Side-chain swaps in a nanobody against a bacterial dehydratase

The target is (3R)-hydroxymyristoyl-[acyl carrier protein] dehydratase from Flavobacteriaceae.

Target sequence: MILEGFYEVSNTAVAGDTAVTTLKINKDHKIYKGHFPGRPVTPGVVLMQLFKEEAERIFNKKLQLVRADNVKFTTVFDPTLDNELILDSNLTKAGEFIKLKGIAKTKSFIVLKINSLYKVC

Starting nanobody, numbered sequentially along the chain: EVQLVESGGGLVQAGGSLRLFCAASGFTFSNAQLAWLRQAPGKRREWVAYINSRGFAEYADSVRDRFTISRDNAKNTVSLQMNSLKPEDTAIYFCAAAVGRVYFDVNDLGDYDHWGQGTQVTVSS

Computed backbone of the complex, before any changes:
Amino acid sequence: MILEGFYEVSNTAVAGDTAVTTLKINKDHKIYKGHFPGRPVTPGVVLMQLFKEEAERIFNKKLQLVRADNVKFTTVFDPTLDNELILDSNLTKAGEFIKLKGIAKTKSFIVLKINSLYKVC
Amino acid sequence: EVQLVESGGGLVQAGGSLRLFCAASGFTFSNAQLAWLRQAPGKRREWVAYINSRGFAEYADSVRDRFTISRDNAKNTVSLQMNSLKPEDTAIYFCAAAVGRVYFDVNDLGDYDHWGQGTQVTVSS
Repeated sequence: MILEGFYEVSNTAVAGDTAVTTLKINKDHKIYKGHFPGRPVTPGVVLMQLFKEEAERIFNKKLQLVRADNVKFTTVFDPTLDNELILDSNLTKAGEFIKLKGIAKTKSFIVLKINSLYKVC
Repeated sequence: EVQLVESGGGLVQAGGSLRLFCAASGFTFSNAQLAWLRQAPGKRREWVAYINSRGFAEYADSVRDRFTISRDNAKNTVSLQMNSLKPEDTAIYFCAAAVGRVYFDVNDLGDYDHWGQGTQVTVSS
């Protein structure tokens, strides 16, 4: 349960074919302990897990990550500056696979872009 | 009222090329997911190509590397470039759209909200 107590979903809205989900991140979560002194760093694997859990929530199915492609970290997310993280997700099922194209961002900047491939469990 | 109108179908020799066009009206085209599907005589309608609002495309395995889907949001058109055509590509080709869906199964015909009337493509051997 790496993400137990890490975030809450505040809202999900639809913009065209994009799910726009707002998360409130717990800046006091144990994930941030032992990172660089005075500045929490959100690990990349945690950001990728957020998209898997978002896809599972949207499809109401358990998913298995098959691969993640084109993962690009553009800016460090620091929840002490702004604890609101927005996930923009496009999700398409073709055959047994679900493809996610995701952007994690704050109000000010993009944190992560990702292409993920999942399979229904 | 929503309309999707296909054009560009016809008769072509095997190995030839055609470009299909679909003109859309009556919905917010830039927000829609667009697809081409086809139905050969005596067969079920099958998905061929898909393009989302951000321009990301997917293809059925049978047409991968031969067909290219593209969209022009300024003209409200989606097109299908079909190269290296084979007799088994003979079918009625339909333009279809989905609007307001956050998840979408290209193979579920019930997930498409709007359909065109179709355009015939015939590939002679």

Every structure and binding effect described here comes from computed models of the complex, not from measurement.

Q: Binder S53 hydrogen-bonds to target D17, and binder F56 rests against target K101. What follows from S to N at position 53 with F to H at position 56?

A: The variant ranks worse than the start, which remains the working design. It cannot be placed reliably on the target, and neither swap can be blamed alone.

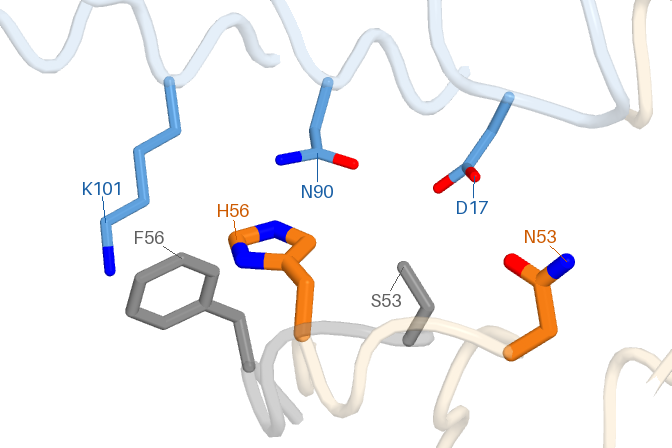
S to N at position 53 and F to H at position 56, with old side chains gray, new ones orange, and target D17, N90 and K101 blue. Throughout, dashed lines are the polar contacts of just the one model drawn; some don't hold up in repeat predictions, and the text doesn't count them.

Q: Binder R54 hydrogen-bonds to target N90. How does R to M at position 54 fare alongside F to L at position 56, beside target K101?

A: Predicted binding is greatly reduced. No trustworthy arrangement emerges, so contacts cannot explain the loss.

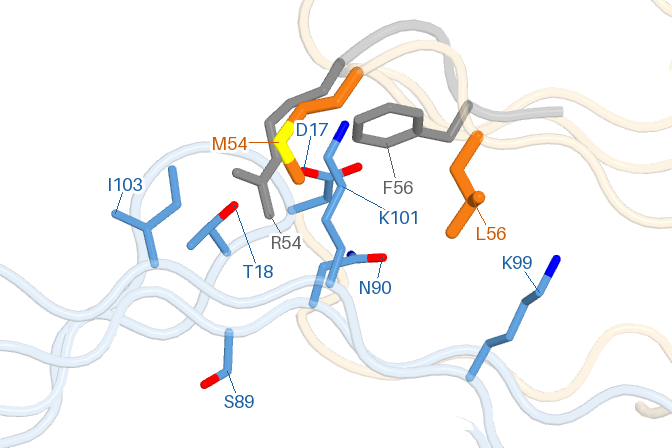
R to M at position 54 and F to L at position 56, near target N90 and K101.

Q: Binder V106 touches target A94 and pairs backbones with target K93. What about V to N at position 106 with F to E at position 56?

A: This pair ranks far worse, and its placement is uncertain. Polar asparagine may suit the methyl group of target A94 poorly, though this step does not isolate it.

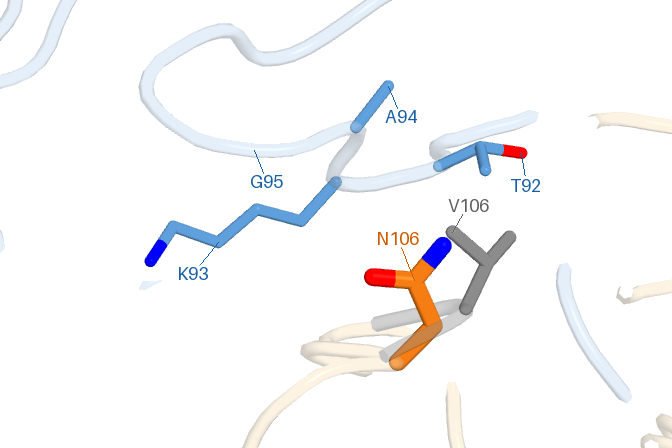
V to N at position 106, near target K93 and A94.

Q: Binder Q33 lies against target D17. What does Q to R at position 33 do?

A: It is predicted to strengthen binding and enters the working design. Arginine still touches target D17, and hydrogen-bonds to target N90, T92 and the backbones of D17 and L91. Its reach and multiple donors probably outweigh the loss of binder R54's bond to N90.

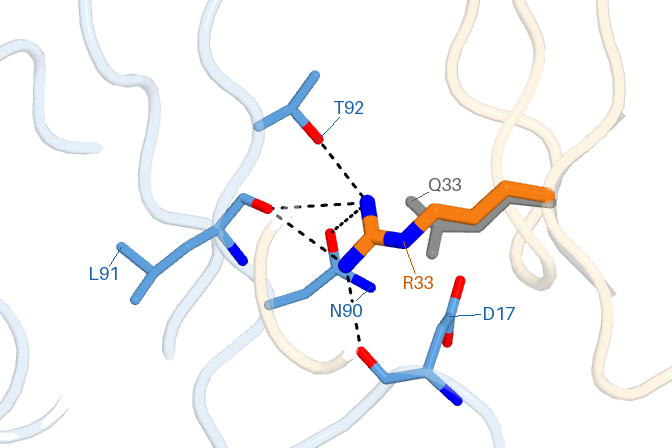
Q to R at position 33, among target D17, N90, L91 and T92.

Q: Binder R54 now forms a salt bridge with target D88. What is the effect of R to L at position 54?

A: The swap ranks worse. Leucine only grazes target N90 and K101, and binder V102 loses its backbone bond to target L91. Removing the charge pair plausibly contributes.

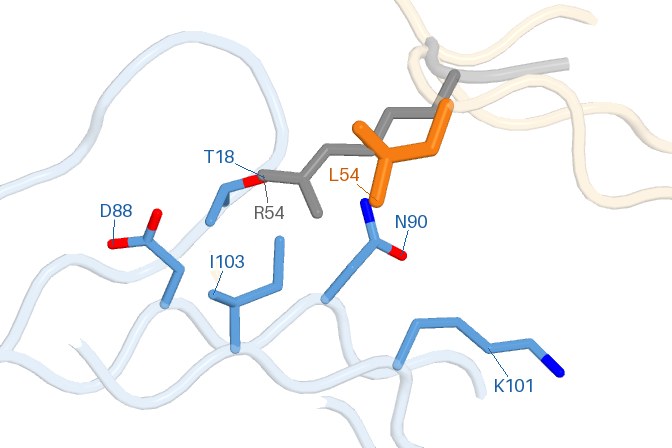
R to L at position 54, near target D88, N90 and K101.

Q: Binder N31 touches target G16, while binder F104 pairs backbones with target L91 and K93. How do N to Y at position 31 and F to Y at position 104 compare?

A: Together they are predicted to be strongly deleterious. Y31 keeps the G16 contact; Y104 meets target T92 and retains the K93 bond but loses that to L91. Binder R33 trades its bond to target D17's backbone for a salt bridge. The larger side chains may disturb this network.

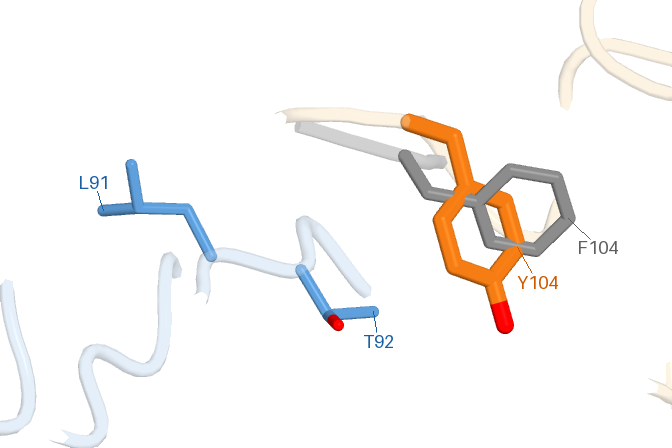
F to Y at position 104, beside target L91 and T92.

Q: With binder S53 bonded to target D17 and binder F104 to the target's backbone, what comes of S to N at position 53 plus F to T at position 104?

A: Predicted binding is reduced. The nanobody shifts, with N53 bonding to the backbones of target A15 and D17, and T104 only brushing target D17 and K93. Lost backbone pairing could be the cost, but either swap might cause it.

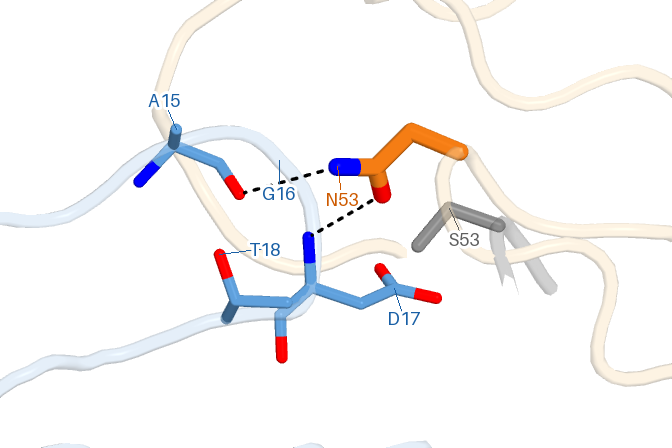
S to N at position 53, near target A15, G16 and D17.

Q: Binder V106 still sits against target A94. What happens with V to A at position 106 alone?

A: It ranks far worse, leaving no dependable model of the complex. Alanine could make the same backbone bond, so valine's bulk or its preference for an extended backbone probably matters.

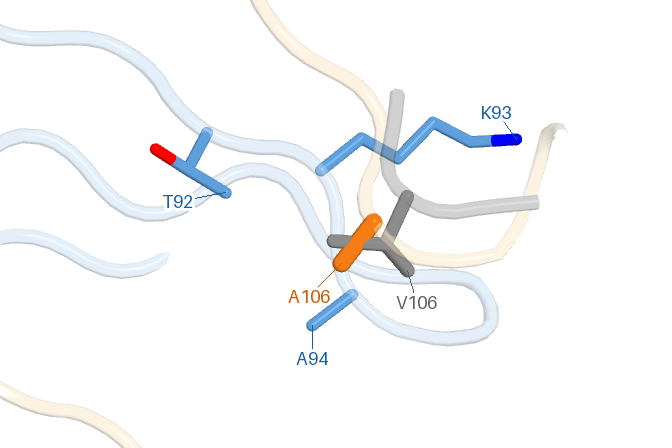
V to A at position 106, near target T92, K93 and A94.

Q: Binder S53 contacts target D17, and binder F104 contacts target L91 and K93. What about S to D at position 53 with F to D at position 104?

A: The pair is predicted to weaken binding sharply, and the nanobody's position is unresolved. Repulsion between binder D53 and target D17 is one possible cause, and loss of the aromatic ring another.

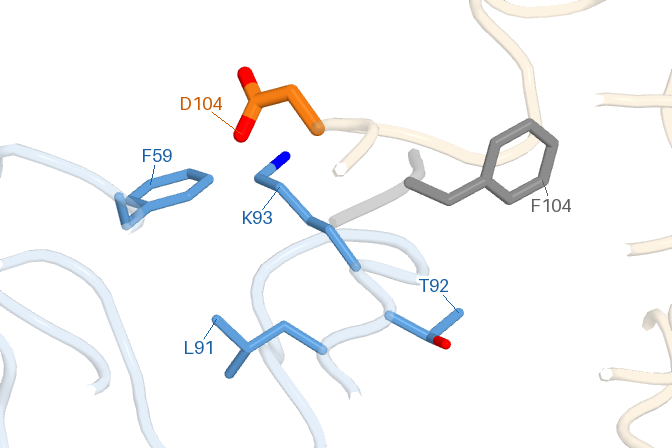
F to D at position 104, overlaid on the earlier design's pose near target F59, L91 and K93.

Q: Binder D105 makes a salt bridge with target K93. How does D to K at position 105 fare?

A: Predicted binding is much reduced, with no reliable placement. The likely reason is that two positive charges replace an attractive pair.

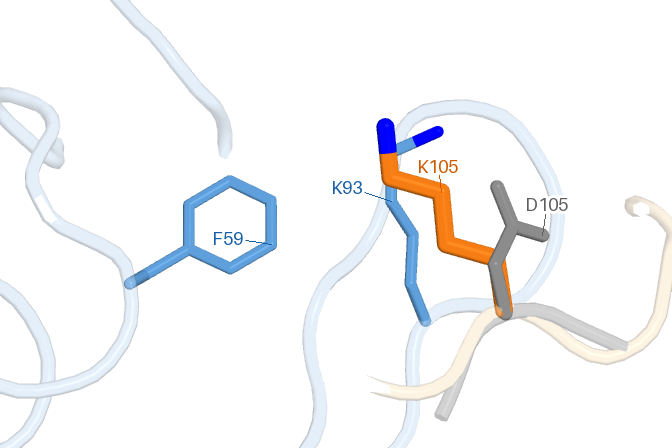
D to K at position 105, overlaid on the earlier design's pose near target F59 and K93.

Q: Binder Y103 lies against target F59 and L91, and binder N31 against target G16. What results from N to D at position 31 with Y to H at position 103?

A: The pair ranks better, and both swaps join the working design. D31 still touches G16, and H103 still touches F59. Hydrogen bonds from binder R33 to target T92, and from binder V102 and F104 to target L91, disappear, so the contacts do not explain the gain.

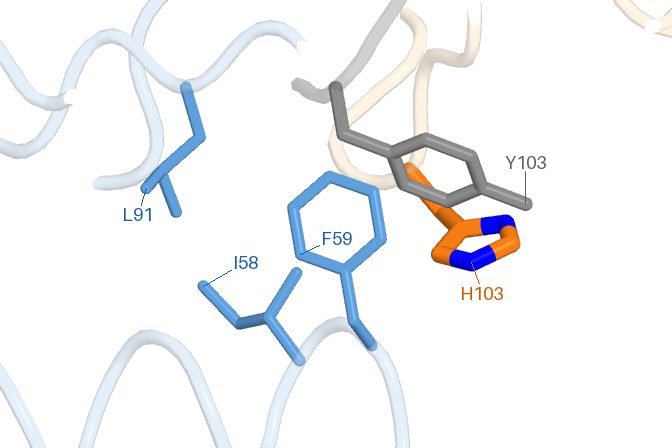
Y to H at position 103, beside target I58, F59 and L91.

Q: Binder D105 remains paired with target K93. What does D to Y at position 105 do?

A: It is predicted to be highly deleterious, and the binding geometry becomes uncertain. Since neutral and positive replacements both fare badly, the negative charge itself probably matters, though both are also larger.

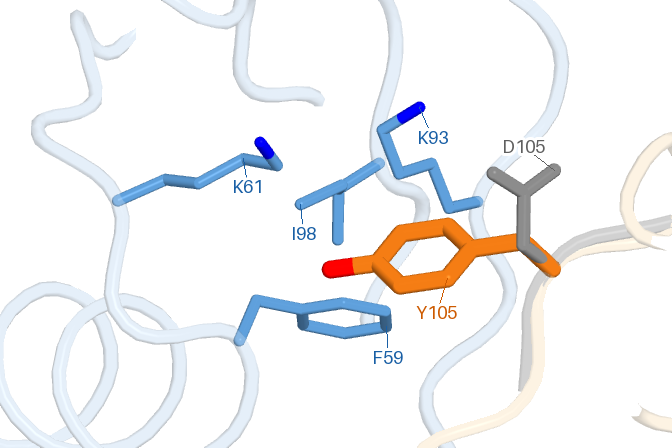
D to Y at position 105, overlaid on the earlier design's pose near target F59, K61 and K93.

Q: Binder R33 bonds to the backbones of target D17 and L91, while binder H103 touches target F59. How about R to K at position 33 with H to M at position 103?

A: This variant ranks far worse and yields no credible placement. Lysine keeps the charge but may be unable to span both backbones as arginine's branched tip does. Methionine could also contribute.

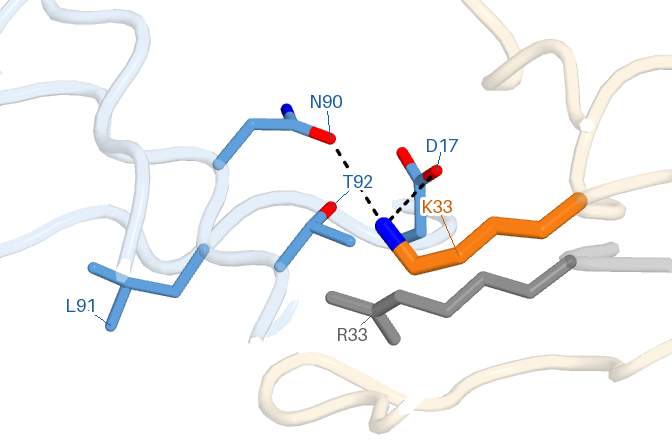
R to K at position 33, among target D17, N90, L91 and T92.

Q: Binder F56 still rests on target K101. What is the effect of F to D at position 56?

A: Predicted binding is improved, and the working design takes the swap. Aspartate keeps the K101 contact and adds a salt bridge, the probable source of the gain. Binder R33 also regains its bond to target T92. The earlier glutamate here may have been masked by its accompanying swap at position 106.

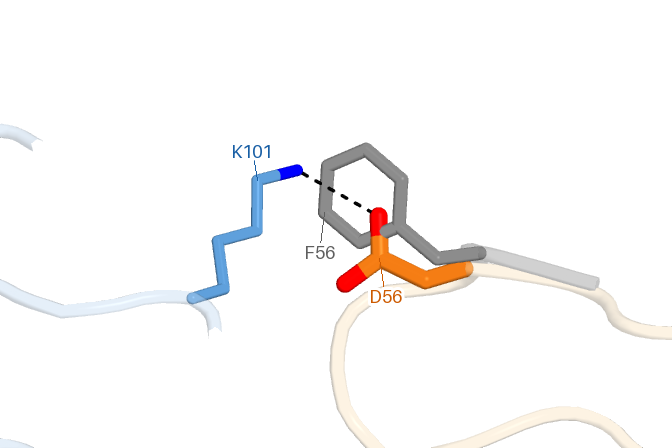
F to D at position 56, beside target K101.

Q: Binder G100 only skims target V14 and G16, as binder N107 does target A94 and G95. What follows from G to K at position 100 with N to F at position 107?

A: They are predicted to weaken binding greatly. F107 settles against A94 and G95, but K100 finds no consistent partner, and binder R33 loses its bonds to the target's backbone. Replacing flexible glycine may distort the loop, although neither swap is tested alone.

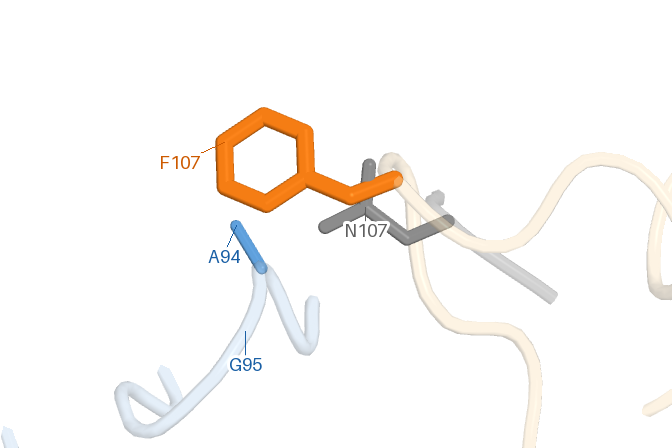
N to F at position 107, beside target A94 and G95.

Q: Binder E58 forms a salt bridge with target K99, and binder H103 now touches target I58 and F59. How do E to Q at position 58 and H to A at position 103 fare?

A: The combination is predicted to be beneficial and is kept. Binder Q58 touches target K99 without the salt bridge, and A103 still reaches both hydrophobic residues. A small nonpolar group may suit that patch, but the credit cannot be divided.

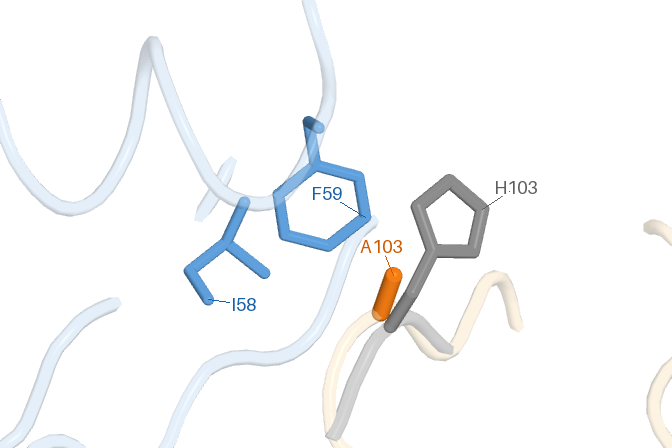
H to A at position 103, beside target I58 and F59.

This last variant is the best of the series and ranks far better than the start, carrying D31, R33, D56, Q58 and A103.

Final sequence: EVQLVESGGGLVQAGGSLRLFCAASGFTFSDARLAWLRQAPGKRREWVAYINSRGDAQYADSVRDRFTISRDNAKNTVSLQMNSLKPEDTAIYFCAAAVGRVAFDVNDLGDYDHWGQGTQVTVSS

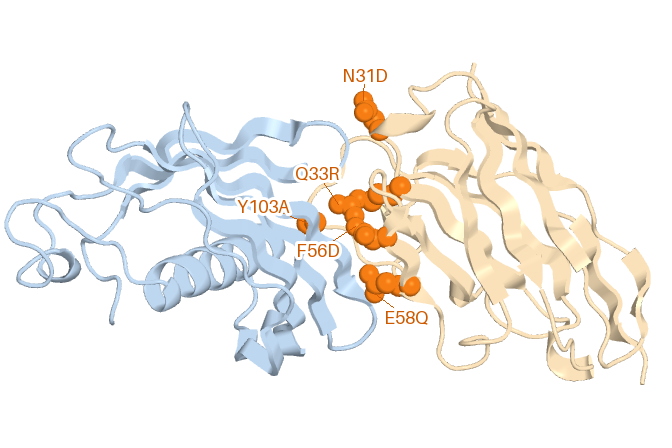
The final complex, with the target pale blue, the binder pale orange and side chains that differ from the start as orange spheres.

Against this target, the predictions favor arginine at binder position 33, bonding to target T92 and the backbones of D17 and L91, and aspartates at positions 56 and 105, facing target K101 and K93. They favor keeping binder F104 and V106, whose backbones pair with target K93, with valine also covering target A94. Binder V102 and A103 supply nonpolar contacts around target V14, A19, I58 and F59, and position 103 appears to need no ring. Binder Y50, N52 and S53 add hydrogen bonds to target T92, N90 and D17, respectively.

The predictions argue against shrinking binder V106, removing the acid at position 105, or putting leucine in place of R54. Replacing binder S53, G100 or F104, or exchanging R33 for lysine, also looks risky, though that evidence comes only from paired swaps.